A lysine on one helix of the target stood out at this binding site, because two loops of a nanobody (VHH) converged on it. The target was a pyridoxamine 5-phosphate oxidase-related FMN-binding protein from a Deltaproteobacteria bacterium. All structures and effects on binding described here came from prediction, and none from a laboratory experiment.

Target sequence: MKRECLTKAAVLAEKGAYLLVTTAASNGYPHVAPAARLRLSSNEERVAVDAWFCPGTLENLKENEKVDLVVWDSTLDEGYQLLGKCQGVEDLALLNGYDASLSEKAGLPEVERRIQIRIEKVIPFQRGSHTDQEEC

Starting nanobody: QVQLVESGGGLVQAGGSLRLSCAASGFTFRIWQMAWYRQAPGKEREWVAAISSNGGDTKYADSVKGRFTISRDNAKNTVYLQMNSLKPEDTAVYYCYVRLDRGYWGQGTQVTVSA

Backbone model:
Amino acid sequence: MKRECLTKAAVLAEKGAYLLVTTAASNGYPHVAPAARLRLSSNEERVAVDAWFCPGTLENLKENEKVDLVVWDSTLDEGYQLLGKCQGVEDLALLNGYDASLSEKAGLPEVERRIQIRIEKVIPFQRGSHTDQEEC
Amino acid sequence: QVQLVESGGGLVQAGGSLRLSCAASGFTFRIWQMAWYRQAPGKEREWVAAISSNGGDTKYADSVKGRFTISRDNAKNTVYLQMNSLKPEDTAVYYCYVRLDRGYWGQGTQVTVSA
Repeated sequence: MKRECLTKAAVLAEKGAYLLVTTAASNGYPHVAPAARLRLSSNEERVAVDAWFCPGTLENLKENEKVDLVVWDSTLDEGYQLLGKCQGVEDLALLNGYDASLSEKAGLPEVERRIQIRIEKVIPFQRGSHTDQEEC
Repeated sequence: QVQLVESGGGLVQAGGSLRLSCAASGFTFRIWQMAWYRQAPGKEREWVAAISSNGGDTKYADSVKGRFTISRDNAKNTVYLQMNSLKPEDTAVYYCYVRLDRGYWGQGTQVTVSA
């Protein structure tokens, strides 16, 4: 996997492209949730995204670590699929001492989860005459 | 089925030590953040410590910093709480916690610290 393509995807997301997290249930059904703040690590082909209220994604990640991050800008007709495996799911509020027990009893708002992914493959795509046949 | 099973609690004199364990099953343990909470009689359950999925980041409540250490063994699907320099105010039921699609709690293990 070429780091240049990963960098291009991160730049596109920073400029406001759609960012979606796709996971799969054990029965094969995909689930898609919006995500934000695609962060590229300096040297490990790891990325992180933040997801607000994503219980379907978290349900799938309980037993299936495979993830497809989709970055798509319809104005530029430029997109990337970032295929990888979840390496960690962190509850940022819990690491800062937030009492998560109350959120379940009182219906408190879901806190953001940081999903860390090791990217194994990047597939650029567009709606035009090009297809998503070529890895980058 | 998600299960968290705590062990290692008991009666100990002030200044003593205990090591709690939480065995986890029913989910991919190694990718999830884990935490310990405790609840003293008549009080609300309170956060004690948390550890990131790979064990690289840990956080502690101020009341236990320097005395308690959270750790994990991802090969054994187990999270630990080493409790040193125990005080009577550490007396509580200690709970293992994971937040997957929703929060899951263990049954708890009793820690009693006598003066």

Residues are numbered sequentially along each chain, without an antibody numbering scheme. The lysine, target K62, met binder T28 and W32 from CDR1 and L100 and D101 from CDR3. CDR1 also paired its backbone with the target strand at V89, CDR2 reached target E90, and framework side chains covered target L94. Each round mutated the best nanobody so far, called the parent sequence.

Round 1 tried W32F, which came out about level with the parent sequence in the prediction. The tryptophan had rested against target L58, L61, K62 and V89, and the smaller phenylalanine kept all but L58. A plain aromatic ring seemed adequate here, but the mutation was not retained.

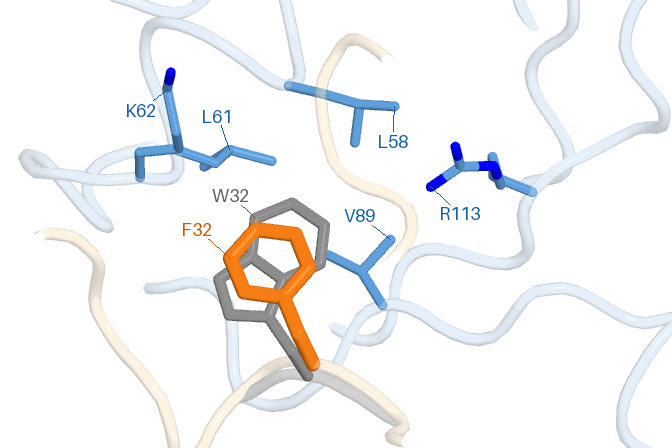
W32F is shown beside target L58, L61, K62 and V89, with the old side chain gray, the new one orange and target residues blue. These views use one predicted model apiece and draw its polar contacts as dashes; a bond that most other predictions lack is treated as absent in the text.

In round 2, W32T/Y97K was predicted to destabilize the complex severely. Threonine removed the ring at position 32, while lysine replaced a CDR3 tyrosine that had touched target L94 and A100 and hydrogen-bonded to E104. No reliable pose emerged, and either aromatic loss could have been responsible.

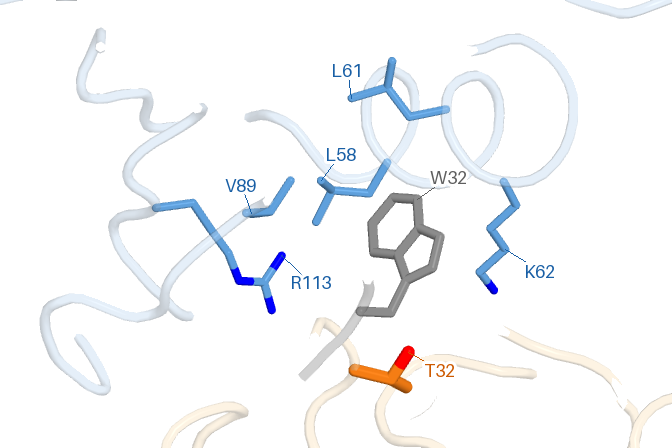
W32T is shown with target L58, L61, K62 and V89.

R30K/W32M came out behind in the prediction for round 3. Binder R30 had formed a salt bridge with target E65. The mutations preserved positive charge and hydrophobicity, respectively, yet the nanobody could not be placed confidently, suggesting that side-chain shape also mattered.

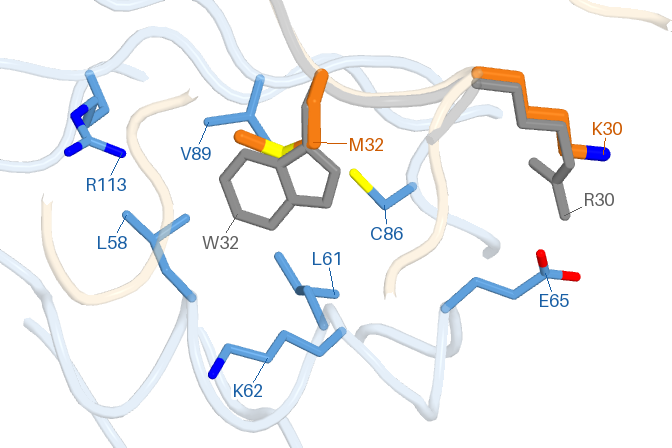
R30K/W32M is shown with target L61, K62, E65 and V89.

Round 4 introduced Q33W/L100Q, predicted to impair binding greatly. Binder Q33 had sat among target E90, D91, L94 and L95, hydrogen-bonding to the D91 backbone, while binder L100 leaned on target K62. Crowding by tryptophan or loss of the leucine's nonpolar surface was plausible, but the new pose was too uncertain to tell.

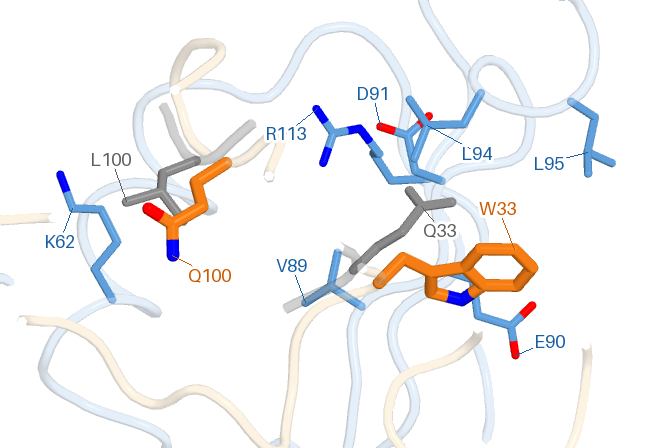
Q33W/L100Q is shown with target K62, E90, D91 and L94.

W32Y/S52D fell far behind in the prediction for round 5. It added a hydroxyl to a largely hydrophobic contact, and a negative charge where binder S52 in CDR2 had grazed target E90 and L95. Without a dependable pose, neither mutation could be singled out.

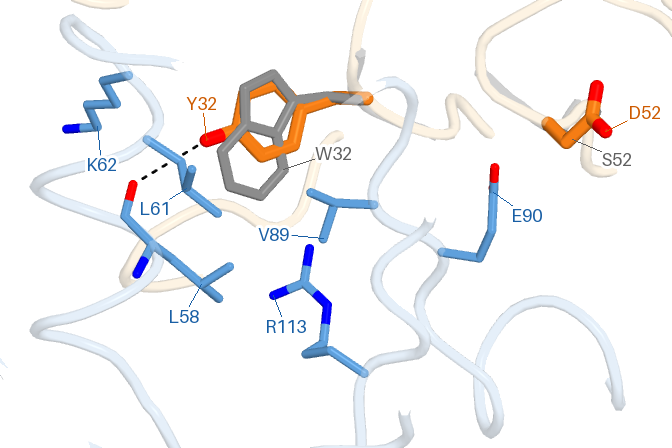
W32Y/S52D is shown with target L58, L61, V89 and E90.

Round 6 tested Q33K alone, and it was predicted to destabilize the complex. Its contacts could not be assigned reliably. Although target E90 and D91 were acidic, a positive charge did not help, perhaps because a neutral amide better suited the D91 backbone and nearby leucines.

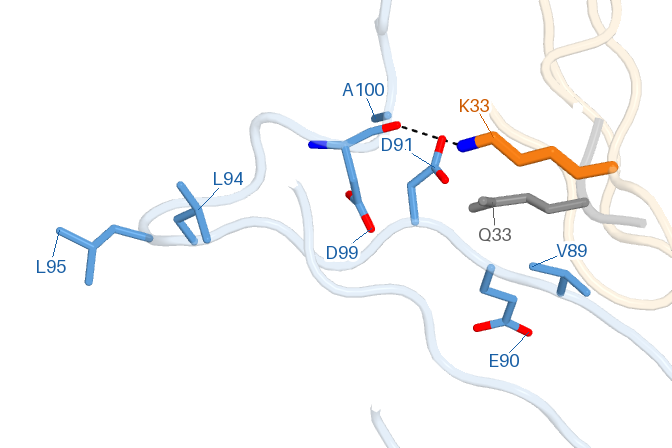
Q33K is shown with target E90, D91, L94 and L95.

With W32F/D101S, round 7 left predicted binding essentially unchanged, and the starting nanobody remained the parent sequence. Phenylalanine again lost target L58. Binder D101 had formed a salt bridge with target K62 while lying near the like-charged E59; serine exchanged both for a hydrogen bond to E59 and contact with P55. Binder Q33 also lost its backbone pairing with target V89, so gains and losses may have cancelled.

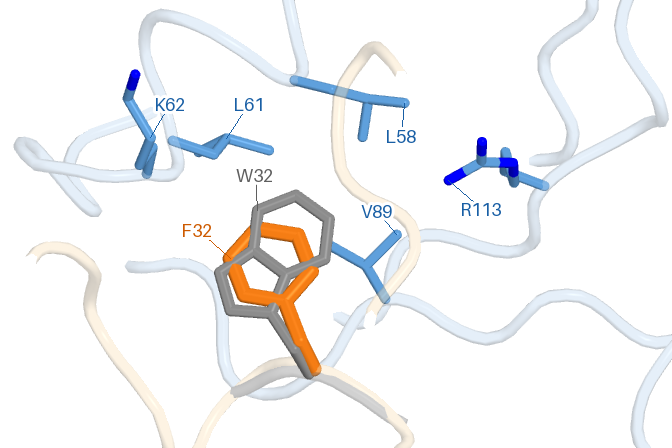
W32F is shown with target L58, L61, K62 and V89.

In round 8, the CDR2 pair S52D/S53Y was predicted to improve binding and was carried forward. Binder S53 had hydrogen-bonded to target E90, whereas tyrosine spread across target Q87, G88, E90 and Q116. The aspartate only brushed target L95, and binder W47 gained a hydrogen bond to the target L94 backbone. Broader packing may have helped, although the two mutations' effects were not separated.

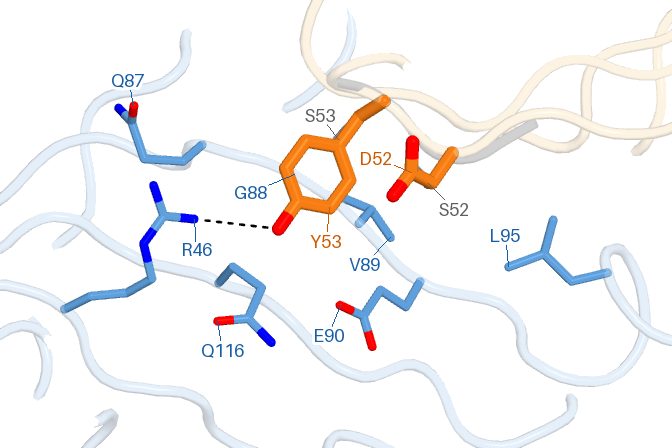
S52D/S53Y is shown with target Q87, G88, E90, L95 and Q116.

Round 9 brought A35S/L100D and a large predicted destabilization of the complex. Framework A35 had touched target L94, and binder L100 had lain against target K62. Both became polar, and no trustworthy pose remained. One reading is that the lysine served here as a hydrocarbon surface, which an opposite charge would cover poorly.

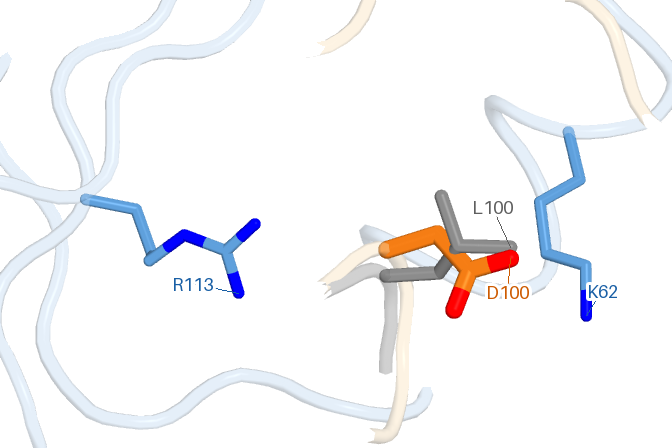
L100D is shown with target K62 and R113.

W32V/L100E, in round 10, came out far behind in the prediction. Valine offered much less surface than tryptophan to target L58, L61 and V89, and glutamate replaced the leucine beside target K62. Lost hydrophobic packing was a reasonable inference, though the new arrangement was unresolved.

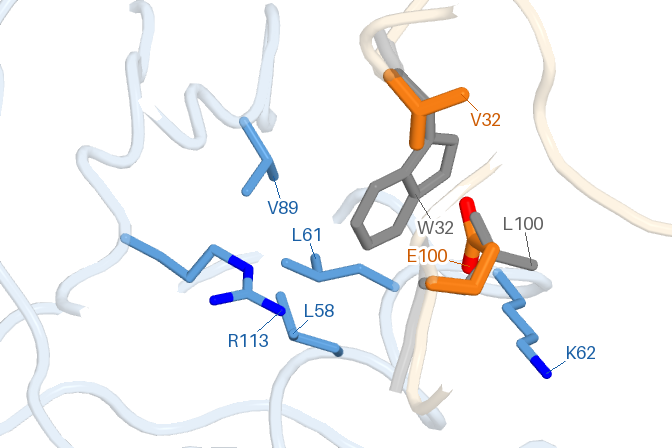
W32V/L100E is shown with target L58, L61, K62 and V89.

Round 11 combined Q33N/D101S, which was predicted to stabilize the complex and joined the parent sequence. The shorter asparagine kept the hydrogen bond to the target D91 backbone while withdrawing from E90 and L95. Serine gave up the salt bridge to target K62, reached P55 and hydrogen-bonded to E59. Relief of charge repulsion may have contributed, but D101S had brought no net gain alongside W32F, so the credit belonged to the pair.

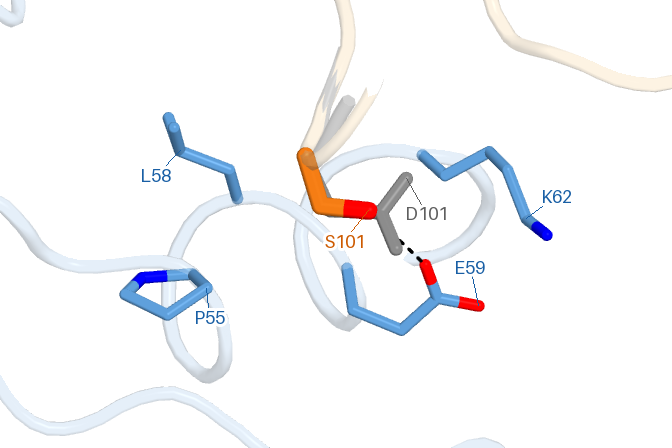
D101S is shown with target P55, L58, E59 and K62.

In round 12, W32Y/Y53I was predicted to impair binding sharply. Tyrosine at position 32 retained target V89 but lost the helix residues L58, L61 and K62. Isoleucine at position 53 reached only target G88. Both contact patches shrank, which probably accounted for the decline.

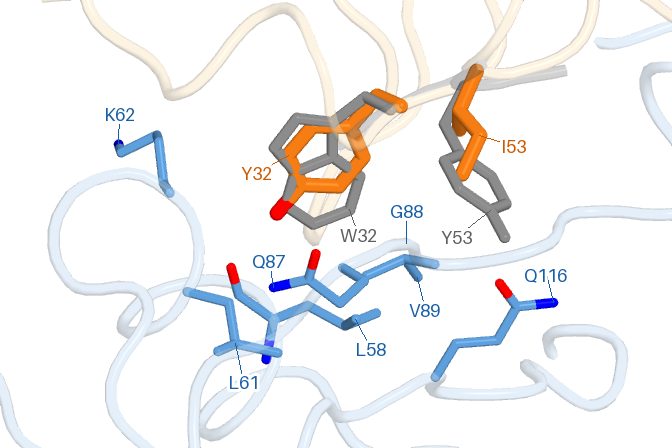
W32Y/Y53I is shown with target L58, L61, K62, G88 and V89.

Round 13 made the reversion Y53S, which came out ahead in the prediction and was kept. Serine surrendered the tyrosine's broad packing and restored hydrogen bonds to target E90 through both backbone and side chain. Binder N33 also gained a hydrogen bond to E90, and binder I31 settled against target V89. These gains apparently outweighed the new proximity of binder D52 to the like-charged E90. A residue acquired in a favorable pair thus need not be the best choice in a later background.

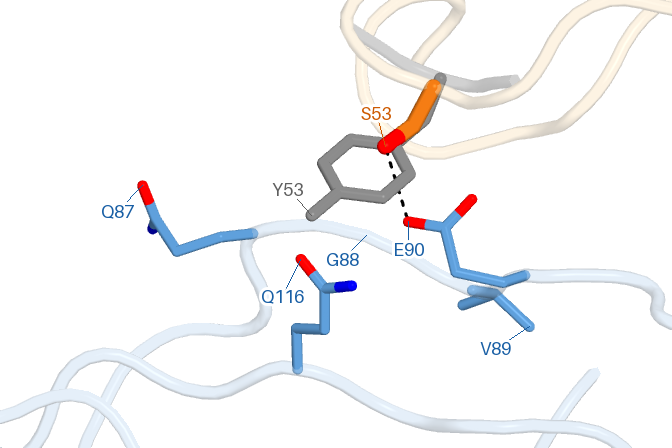
Y53S is shown with target Q87, G88, E90 and Q116.

R30Y/S53V was predicted to destabilize the complex in round 14. Tyrosine reduced the salt bridge with target E65 to a hydrogen bond. Valine touched target G88 but made no hydrogen bond to E90, and binder N33 lost its hold on that glutamate too. Poorer pairing with either acid could have explained the result.

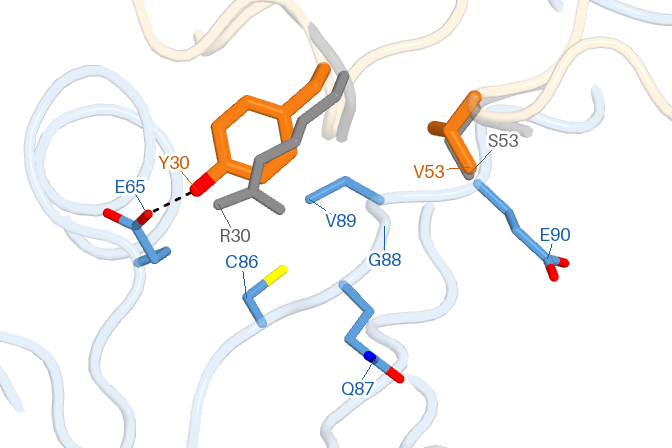
R30Y/S53V is shown with target E65, G88 and E90.

Round 15 tried D57W/R99K, which finished far behind in the prediction. In CDR2, tryptophan made fuller contact with target L95 than aspartate had. In CDR3, arginine had formed a salt bridge with target D91 and lain against Y98 and V111; lysine instead paired with target E110 and rested on R113. Keeping the charge did not keep the partners, possibly because lysine lacks arginine's flat guanidinium group, though D57W may have shared the blame.

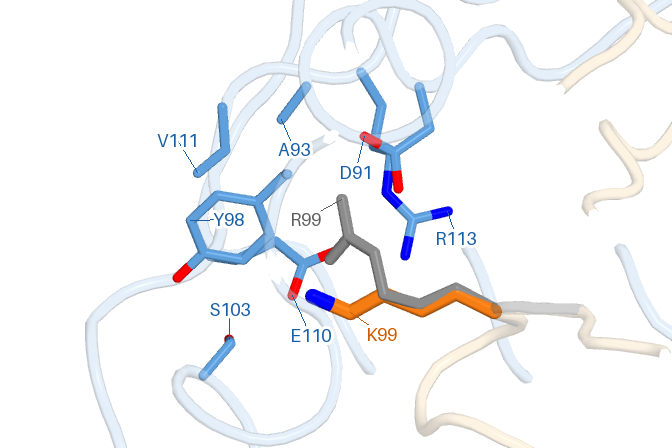
R99K is shown with target D91, Y98, E110, V111 and R113.

For W32F/N33I in round 16, the prediction was greatly impaired binding. Phenylalanine once more lost target L58. Isoleucine added contact with target L94 but could not reproduce the amide's hydrogen bonds to E90 and the D91 backbone. Since W32F had been neutral in an earlier background, N33I was the likelier cause.

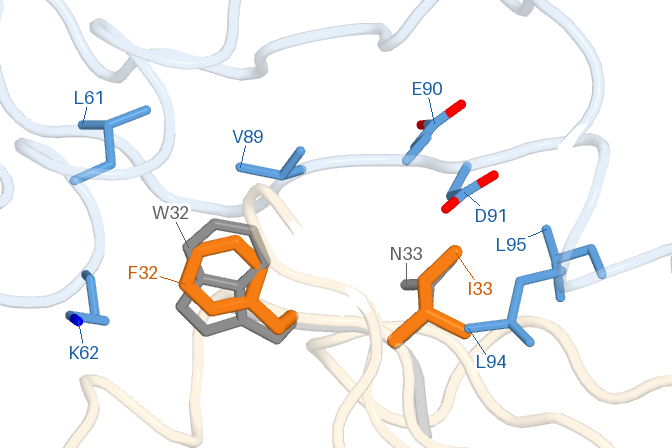
W32F/N33I is shown with target L61, V89, E90, D91 and L94.

In round 17, F27L/S53T was predicted to destabilize the complex strongly. Position 27 in CDR1 only skimmed target K62, before and after. Threonine kept a side-chain hydrogen bond to target E90 and touched G88, but its backbone no longer bonded to E90. These modest changes did not readily explain so large an effect.

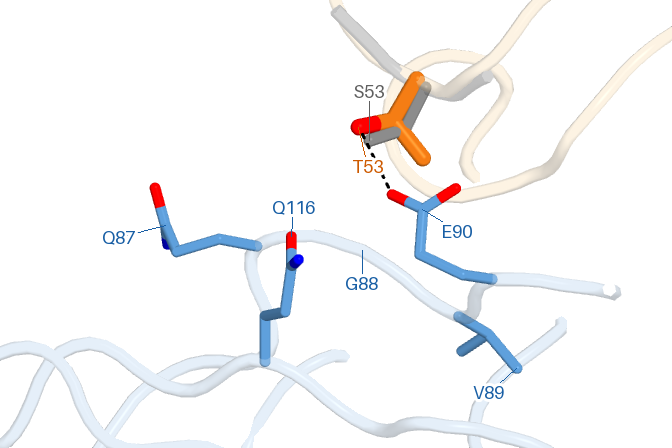
S53T is shown with target G88, V89 and E90.

Round 18 tested I31M/D52Y, which came out far behind in the prediction. Methionine kept the backbone pairing with target V89 and reached L61, but lost packing against Q87 and V89. Tyrosine removed the like charge near target E90 and contacted E90 and L95, while binder N33 lost its hydrogen bond to E90. Either mutation may have disturbed the fit along the strand.

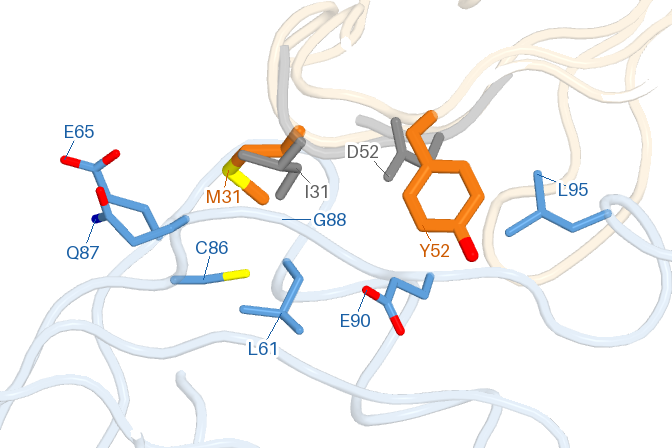
I31M/D52Y is shown with target L61, Q87, E90 and L95.

The best design was therefore the parent sequence established in round 13. It carried Q33N/S52D/D101S and came out far ahead of the starting nanobody in the prediction, with a confidently modelled interface.

Final nanobody: QVQLVESGGGLVQAGGSLRLSCAASGFTFRIWNMAWYRQAPGKEREWVAAIDSNGGDTKYADSVKGRFTISRDNAKNTVYLQMNSLKPEDTAVYYCYVRLSRGYWGQGTQVTVSA

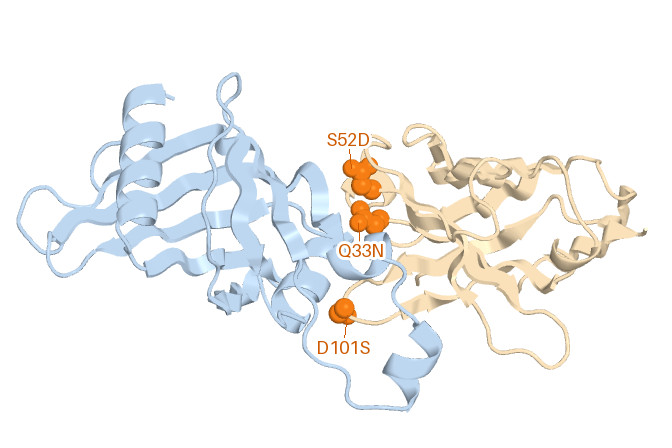
The whole final complex is shown with the target pale blue, the binder pale orange and the side chains of Q33N/S52D/D101S as orange spheres.

The predictions favored a binder that fitted closely along the target strand from C86 to D91. Binder I31 supplied branched hydrophobic packing and backbone pairing, while an amide at position 33 and a serine at 53 hydrogen-bonded to target E90, the amide also reaching the D91 backbone. Between that strand and the neighboring helix, binder position 32 was best served by tryptophan, with phenylalanine tolerated. Leucine at binder position 100 and a small neutral serine at 101 accommodated target K62 and E59. Arginines at binder positions 30 and 99 paired with target E65 and D91, and binder A35, Y37 and Y97 covered target L94. Binder D52 was retained without its own contribution being established.

The predictions disfavored lysine at binder position 33. With the caution that they were tested only in pairs, other mutations to avoid were nonaromatic residues or tyrosine at 32, hydrophobic residues at 33, beta-branched residues at 53, lysine at 99, and polar or acidic residues at 100.